# Designing a nanobody against a DUF6455 family protein

The target is a DUF6455 family protein from Sulfitobacter sediminilitoris, or possibly one domain of it.

Target sequence: MGPSMSEDWIRRFDERMALWRSMRSVTGAELAYGRHSKDVQEDIRKGIITCHECSATRACRLWLADAAQGTPPPFFCPNRERFIRLSEMASVH

Starting nanobody: QVQLQESGGGLVQAGGSLRLSCAASGSDFFIIKTDWDRQAPGKQRELVATITSSGSTKYADSVKGRFTISRDNAKNTVYLQMNSLKPEDTAVYYCNALVVDLSGSRENYWGQGTQVTVSS

Predicted starting complex, target first:
């Protein structure tokens, strides 16, 4: 085992979380309220992990560069259905 | 804020077993990665085992086959099962957890350490 793998792992994680935040923002999947049920928290945890492990990050960056606010998530995104669900929650009045 | 508490250390004879725990307290976050490190007197801290929230694990060569890292997400707790202990395993064991909030913002925490002493 080499030096702490945290350095490379952390850098990759940070890069993926920037995509997670941008996708949430563009697709309208940002929940405004801080307290959520355990089920919603678990869904978000799975979403974060899915973005961290995603193999389509180049396509994601290209899509985000052109996407307008409010655009539905792209078909290549492994979190597509999750972003749809979260955007529906965020839009409730 | 988030606090990590290690437990499960102690004195054990060579060949014995211990299970270390690293528990995180707090809400609206989860652990995405945990390292167990150890430091013996006069030596540098070394990585022992790693587990990610997806279940991926890695081990130092010196502990492979003897130590198993695992997690319980419901309890925000990570475990290190240490079997076939040797005097060379004597050290203070530290958990180092990377926690993340729901936006994906991260912070790194260290526990206070738990002493493991293996007698021959």
């Amino acid at each position: 085992m080499g030096p702490s793998m945290s350095e490379d792992w952390i850098r990759r994680f940070d890069e993926r979380m920037a995509l997670w935040r941008s996708m949430r923002s563009v697709t309208g999947a940002e929940l405004a309220y801080g307290r959520h049920s355990k089920d919603v928290q678990e869904d978000i945890r799975k979403g974060i992990i899915t973005c961290h492990e995603c193999s389509a990050t180049r396509a994601c960056r290209l899509w985000l560069a052109d996407a307008a606010q409010g655009t539905p998530p792209p078909f290549f995104c492994p979190n597509r259905e999750r972003f749809i669900r979260l955007s529906e929650m965020a839009s409730v009045h | 804020q988030v606090q990590l508490q290690e437990s499960g250390g102690g004195l054990v004879q060579a060949g014995g077993s211990l299970r270390l725990s690293c528990a995180a307290s707090g809400s609206d976050f989860f652990i995405i990665k945990t390292d167990w490190d150890r430091q013996a007197p006069g030596k540098q801290r070394e990585l022992v085992a790693t587990i990610t929230s997806s279940g991926s694990t890695k081990y130092a060569d010196s502990v492979k086959g003897r130590f198993t890292i695992s997690r319980d997400n419901a309890k925000n707790t990570v475990y290190l099962q240490m079997n076939s202990l040797k005097p060379e395993d004597t050290a203070v064991y530290y958990c180092n957890a990377l926690v993340v909030d729901l936006s994906g913002s991260r912070e790194n925490y260290w526990g206070q350490g738990t002493q493991v002493t293996v007698s021959s």

The site is mostly helical, with hydrophobic target residues such as W9, F13, I44 and I48 among charged ones such as D14, R45 and E53. Numbering runs sequentially along each chain and follows no antibody scheme.

All structures and outcomes here are computed predictions, plausible but untested by experiment. Mutations are always in the binder, and each set is made on the working design, the best one so far.

## Design 1

Problem: What do S54→N in CDR2 and S103→E in CDR3 do to the starting nanobody?

Solution: It is predicted to bind better, and this becomes the working design. N54 keeps serine's hydrogen bond to target E53 and adds packing against it. Where S103 only grazes the target, E103 forms a backbone hydrogen bond with target R21 and a salt bridge with R24. An acid plausibly suits these arginines, though either mutation could supply the gain.

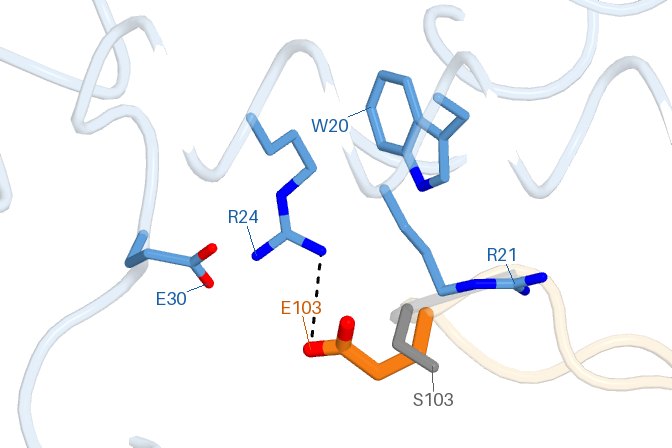
S103→E, with the old side chain gray, the new one orange, and target W20, R21, R24 and E30 blue. Only one of the repeated predictions is pictured each time, with dashes for its possible hydrogen bonds; the text goes by what most predictions agree on, which may be fewer bonds.

## Design 2

Problem: How does the binder respond to K33→R in CDR1 and L102→S in CDR3?

Solution: It is predicted to bind worse, so neither is kept. R33 adds target M5 to lysine's contact with W9. S102 still meets target I44 and gains a backbone hydrogen bond to R24, but binder E103 loses its salt bridge. That loss, or serine's smaller nonpolar surface, may outweigh the additions.

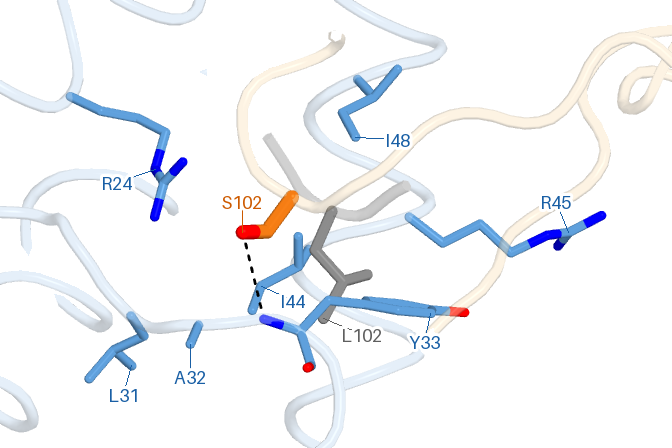
L102→S beside target R24, I44, R45 and I48.

## Design 3

Problem: What follows from F30→K in CDR1 and K58→T in CDR2?

Solution: Predicted binding is far worse, and both are dropped. K30 lies against target R45 and I49 as phenylalanine does, but probably pays for bringing positive charge near an arginine. T58 also gives up lysine's packing against target M5, so the blame may be shared.

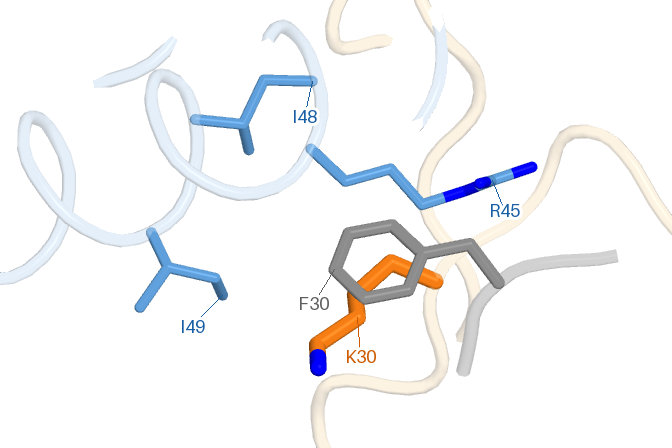
F30→K beside target R45, I48 and I49.

## Design 4

Problem: How do the neighbouring CDR3 mutations E103→I and G104→Y fare?

Solution: The pair is predicted to bind far worse and is discarded. No reliable complex emerges, leaving only the old contacts as clues. Isoleucine cannot replace E103's salt bridge with target R24. G104 sits close to target F13, M17, W20, R21 and I48, where a tyrosine may not fit.

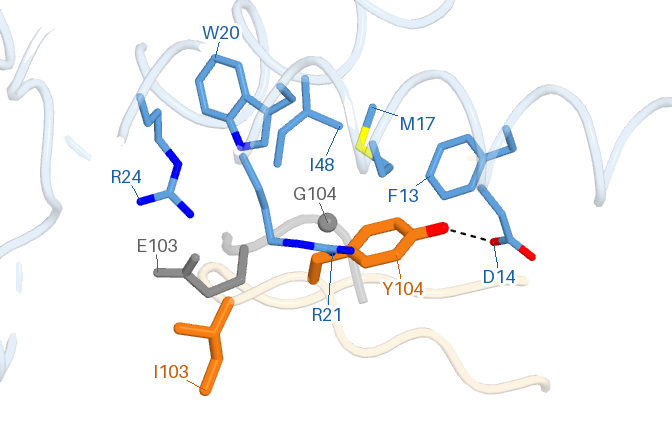
G104→Y and E103→I near target M17, W20, R21 and R24.

## Design 5

Problem: What happens with F30→Y, T52→R, L98→I and L102→Y, spread over all three CDRs?

Solution: This design is predicted to bind far worse, and none is kept. The original residues all meet hydrophobic target side chains: F30 touches I49, T52 and L98 touch W9, and L102 touches I44. Added bulk or charge may disrupt this packing, but the new placement is too uncertain to tell.

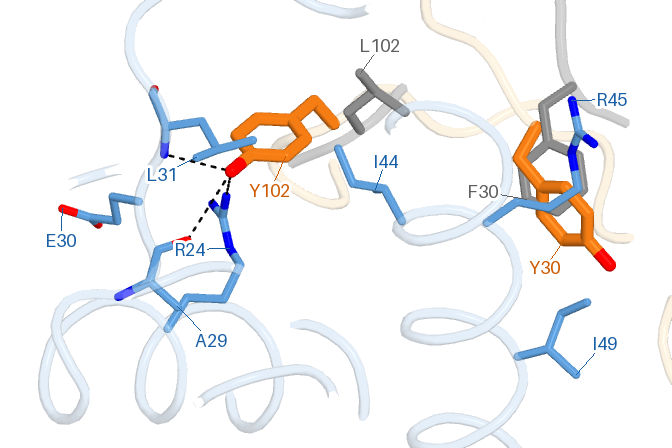
L102→Y and F30→Y near target R24, I44, R45 and I49.

## Design 6

Problem: What comes of D28→L and F30→N in CDR1, with S53→E and Y59→F in CDR2?

Solution: The result is predicted to bind worse, so the working design stands. E53 gains a salt bridge with target R45 and packs against I49, while L28 and F59 make no lasting contact. N30 merely brushes R45, and binder V100 loses target I48. The new charge pair apparently cannot repay the lost hydrophobic packing.

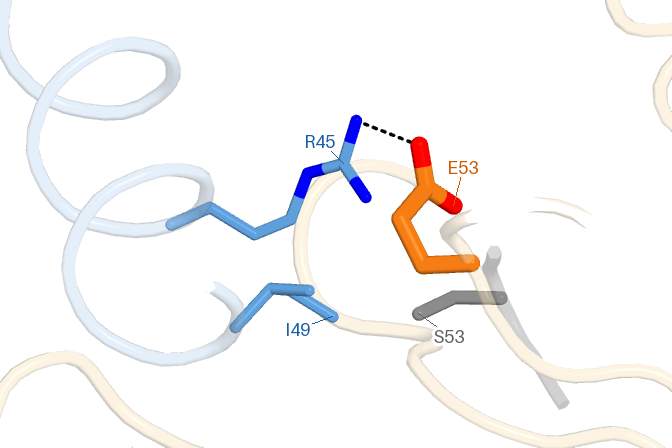
S53→E beside target R45 and I49.

## Design 7

Problem: How does K33→R in CDR1 fare alongside N96→S, L98→V and S105→W in CDR3?

Solution: The combination is predicted to bind better, and all four enter the working design. V98 reaches target M5 and F13 as well as leucine's partner W9. W105 rests against target R21, which serine hardly reaches, and an aromatic ring generally pairs well with arginine. R33 stays on W9, while S96 only skims M5.

The binder also shifts: its F30 trades target I49 for Q41, I44 and I48, and its T52 and K58 lose their packing. No single mutation can take the credit.

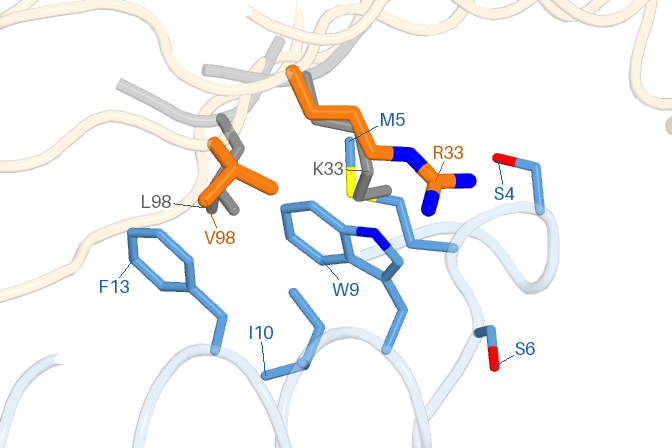
L98→V and K33→R near target M5, W9, I10 and F13.

## Design 8

Problem: What is the effect of D28→M in CDR1 and N108→I in CDR3?

Solution: Predicted binding is better, and both are carried forward. I108 exchanges asparagine's contact with target M1 for M5 and I10, a sensible hydrophobic match. M28 has no stable partner, but its neighbour F29 now covers target Q41, I44 and R45, partly replacing binder F30. Either region could account for the gain.

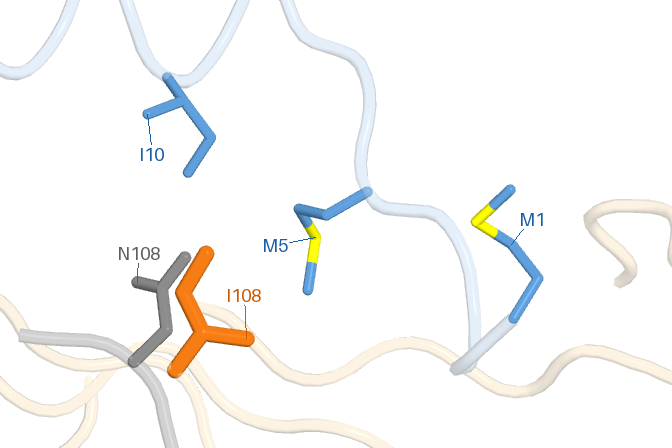
N108→I beside target M1, M5 and I10.

## Design 9

Problem: Where do R33→L in CDR1 and D101→P in CDR3 lead?

Solution: The binder is predicted to bind far worse, and both are rejected. L33 keeps target W9 but swaps M5 for S6, and P101 loses aspartate's faint contact with target I48. The binder moves, taking its F30 and V100 off I48 and its V98 off W9. Proline may distort CDR3, although losing the arginine could matter too.

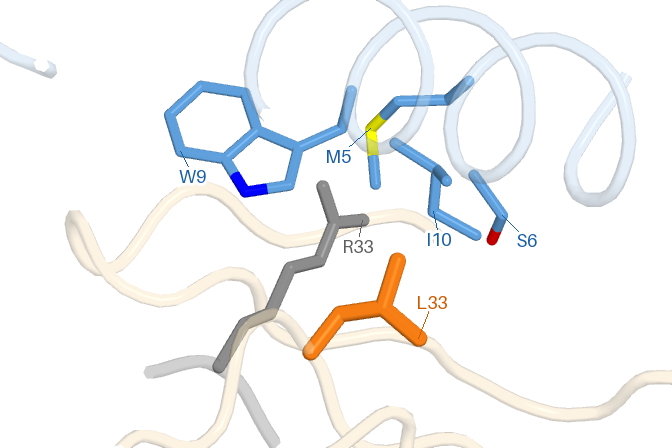
R33→L beside target M5, S6, W9 and I10.

## Design 10

Problem: What about R33→D in CDR1 with S96→F in CDR3?

Solution: This pair is predicted to bind worse and is set aside. The shorter D33 retains target W9 but loses M5, while F96, for all its size, only grazes the target's N-terminus. Binder F29 also leaves target Q41, I44 and R45. New contacts from binder M28 and F30 seem insufficient to compensate.

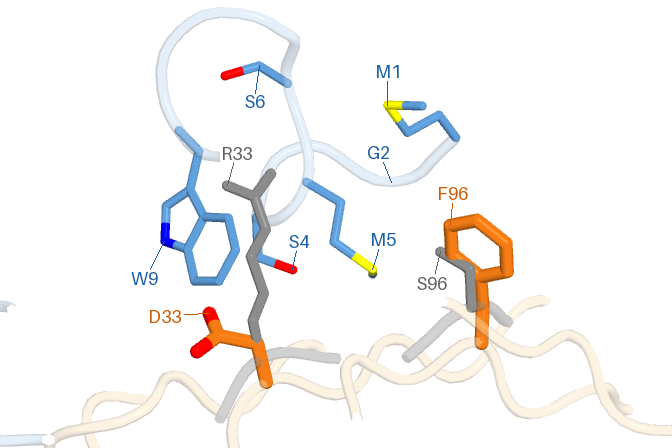
R33→D and S96→F near target M1, G2, M5 and W9.

## Design 11

Problem: What results from F30→P and I32→P in CDR1, plus S96→T and V98→K in CDR3?

Solution: Far worse binding is predicted, and all four are dropped. The model cannot place this binder with confidence. In the working design, F30 covers target R45, I48 and I49, I32 meets target F13 and H52, and V98 meets target M5 and W9. The prolines may deform CDR1, and lysine would put a charge on a hydrophobic patch.

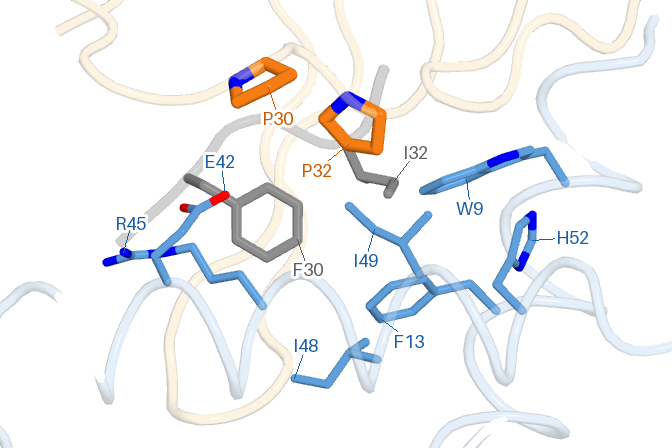
I32→P and F30→P near target F13, R45, I48, I49 and H52.

## Design 12

Problem: How do F29→P in CDR1 and W105→V in CDR3 affect the binder?

Solution: It is predicted to bind worse, so both aromatics stay. P29 gives up the ring's contacts with target Q41, I44 and R45, and V105 scarcely reaches target R21. Binder E103 regains its salt bridge with target R24, which the working design has by now lost, but the missing ring surfaces probably count for more.

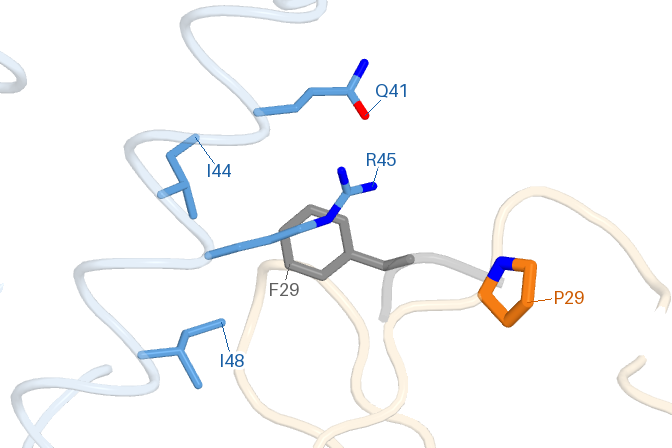
F29→P beside target Q41, I44, R45 and I48.

## Design 13

Problem: What happens when R33→K in CDR1 accompanies R106→P in CDR3?

Solution: The design is predicted to bind worse and is not adopted. P106 packs against target I10, F13 and D14 but cannot form arginine's salt bridge with D14. K33 holds target W9 yet loses M5, as binder D35 and V98 also lose M5. Both the charge pair and this packing may contribute.

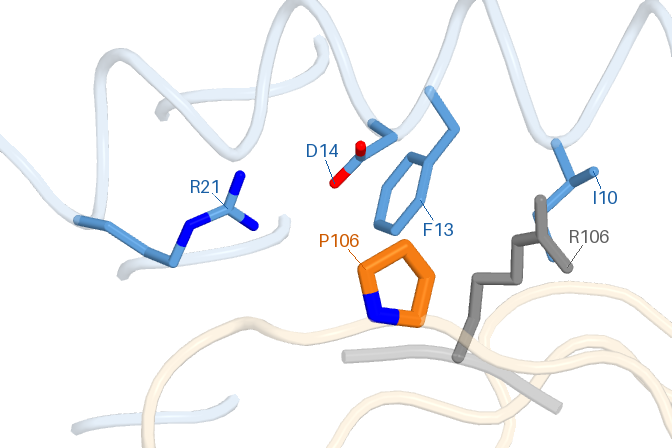
R106→P beside target I10, F13, D14 and R21.

## Design 14

Problem: How does F29→L in CDR1 combine with S96→F, V98→A and G104→R in CDR3?

Solution: Together they are predicted to bind far worse, and none survives. Without a trustworthy complex, any explanation is tentative. L29 and A98 offer less surface where the old residues meet target I44 and W9, respectively. R104 would put bulk and positive charge near target R21, echoing the possible crowding in design 4.

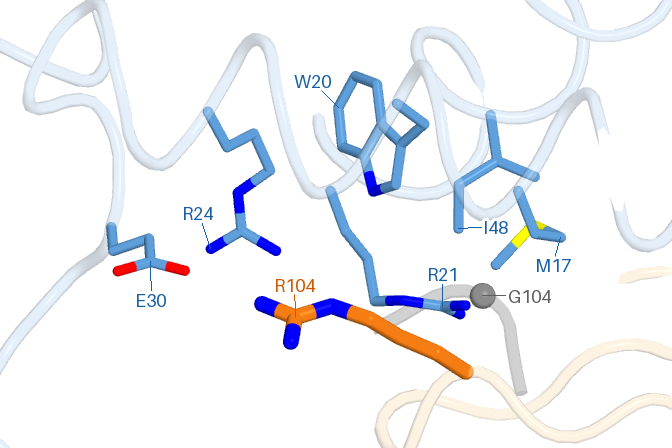
G104→R near target M17, W20, R21 and R24.

## Design 15

Problem: What do N54→S in CDR2 and W105→P in CDR3 bring?

Solution: Predicted binding is far worse, with no dependable placement, and the working design is unchanged. Serine at 54 already hydrogen-bonds to target E53 in the starting nanobody, so suspicion falls more on P105. It removes the ring lying against target R21 and restricts the backbone, though it is not tested alone.

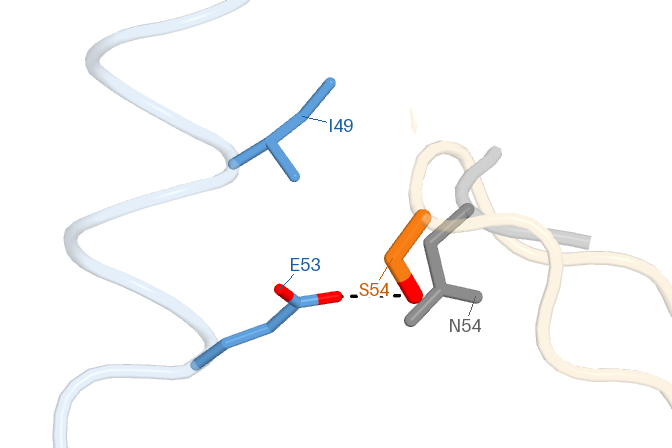
N54→S beside target I49 and E53.

## Design 16

Problem: What is the outcome of F30→L in CDR1 and S53→G in CDR2?

Solution: The binder is predicted to bind about the same, so the working design is retained. L30 covers target R45, I48 and I49 just as phenylalanine does, and G53, like serine, only brushes I49. This suggests that position 30 needs hydrophobic bulk more than aromaticity.

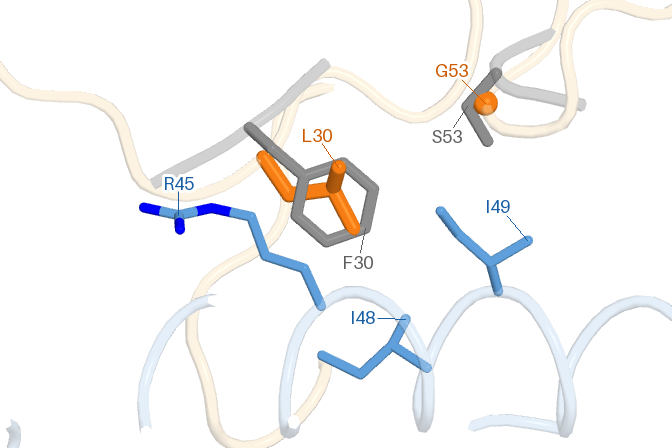
F30→L and S53→G near target R45, I48 and I49.

## Design 17

Problem: How do S53→L in CDR2 and I108→Y in CDR3 perform?

Solution: This design is predicted to bind far worse, and neither is kept. L53 gains packing against target I49, but Y108 loses isoleucine's hold on target M5 and I10, perhaps because its ring fits poorly. Binder F29 also comes off target Q41, I44 and R45, which may add to the cost.

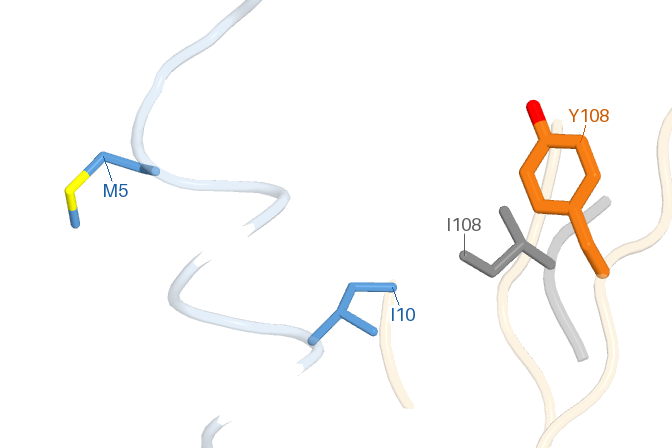
I108→Y beside target M5 and I10.

## What this target wants

Design 8 is the best overall and is predicted to bind far better than the start. It carries D28→M, K33→R, S54→N, N96→S, L98→V, S103→E, S105→W and N108→I.

Final sequence: QVQLQESGGGLVQAGGSLRLSCAASGSMFFIIRTDWDRQAPGKQRELVATITSNGSTKYADSVKGRFTISRDNAKNTVYLQMNSLKPEDTAVYYCSAVVVDLEGWREIYWGQGTQVTVSS

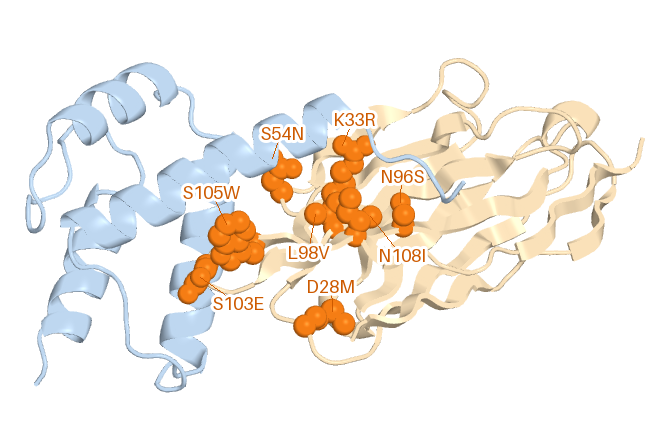
The final complex, with the target pale blue, the binder pale orange and the side chains that differ from the start as orange spheres.

The predictions favor covering two largely hydrophobic target patches. Around target I44, I48 and I49, they favor large nonpolar residues at binder 29 and 30, with leucine apparently tolerated at 30, supported by V100 and L102. Around target M5, W9, I10 and F13, they favor the binder's branched I32, V98 and I108 and its long R33.

Elsewhere, the favored pairings are binder R106 with target D14, binder N54 with target E53, and binder W105 with target R21. Binder E103 is retained, although its salt bridge is absent from the final model.

Since mutations always come in groups, the cautions are inferences. The predictions disfavor lysine or asparagine at binder 30, bulky replacements for G104, tyrosine at 108, and prolines in the contacting stretches of CDR1 and CDR3. They generally favor preserving hydrophobic packing over trading it for an extra salt bridge or hydrogen bond.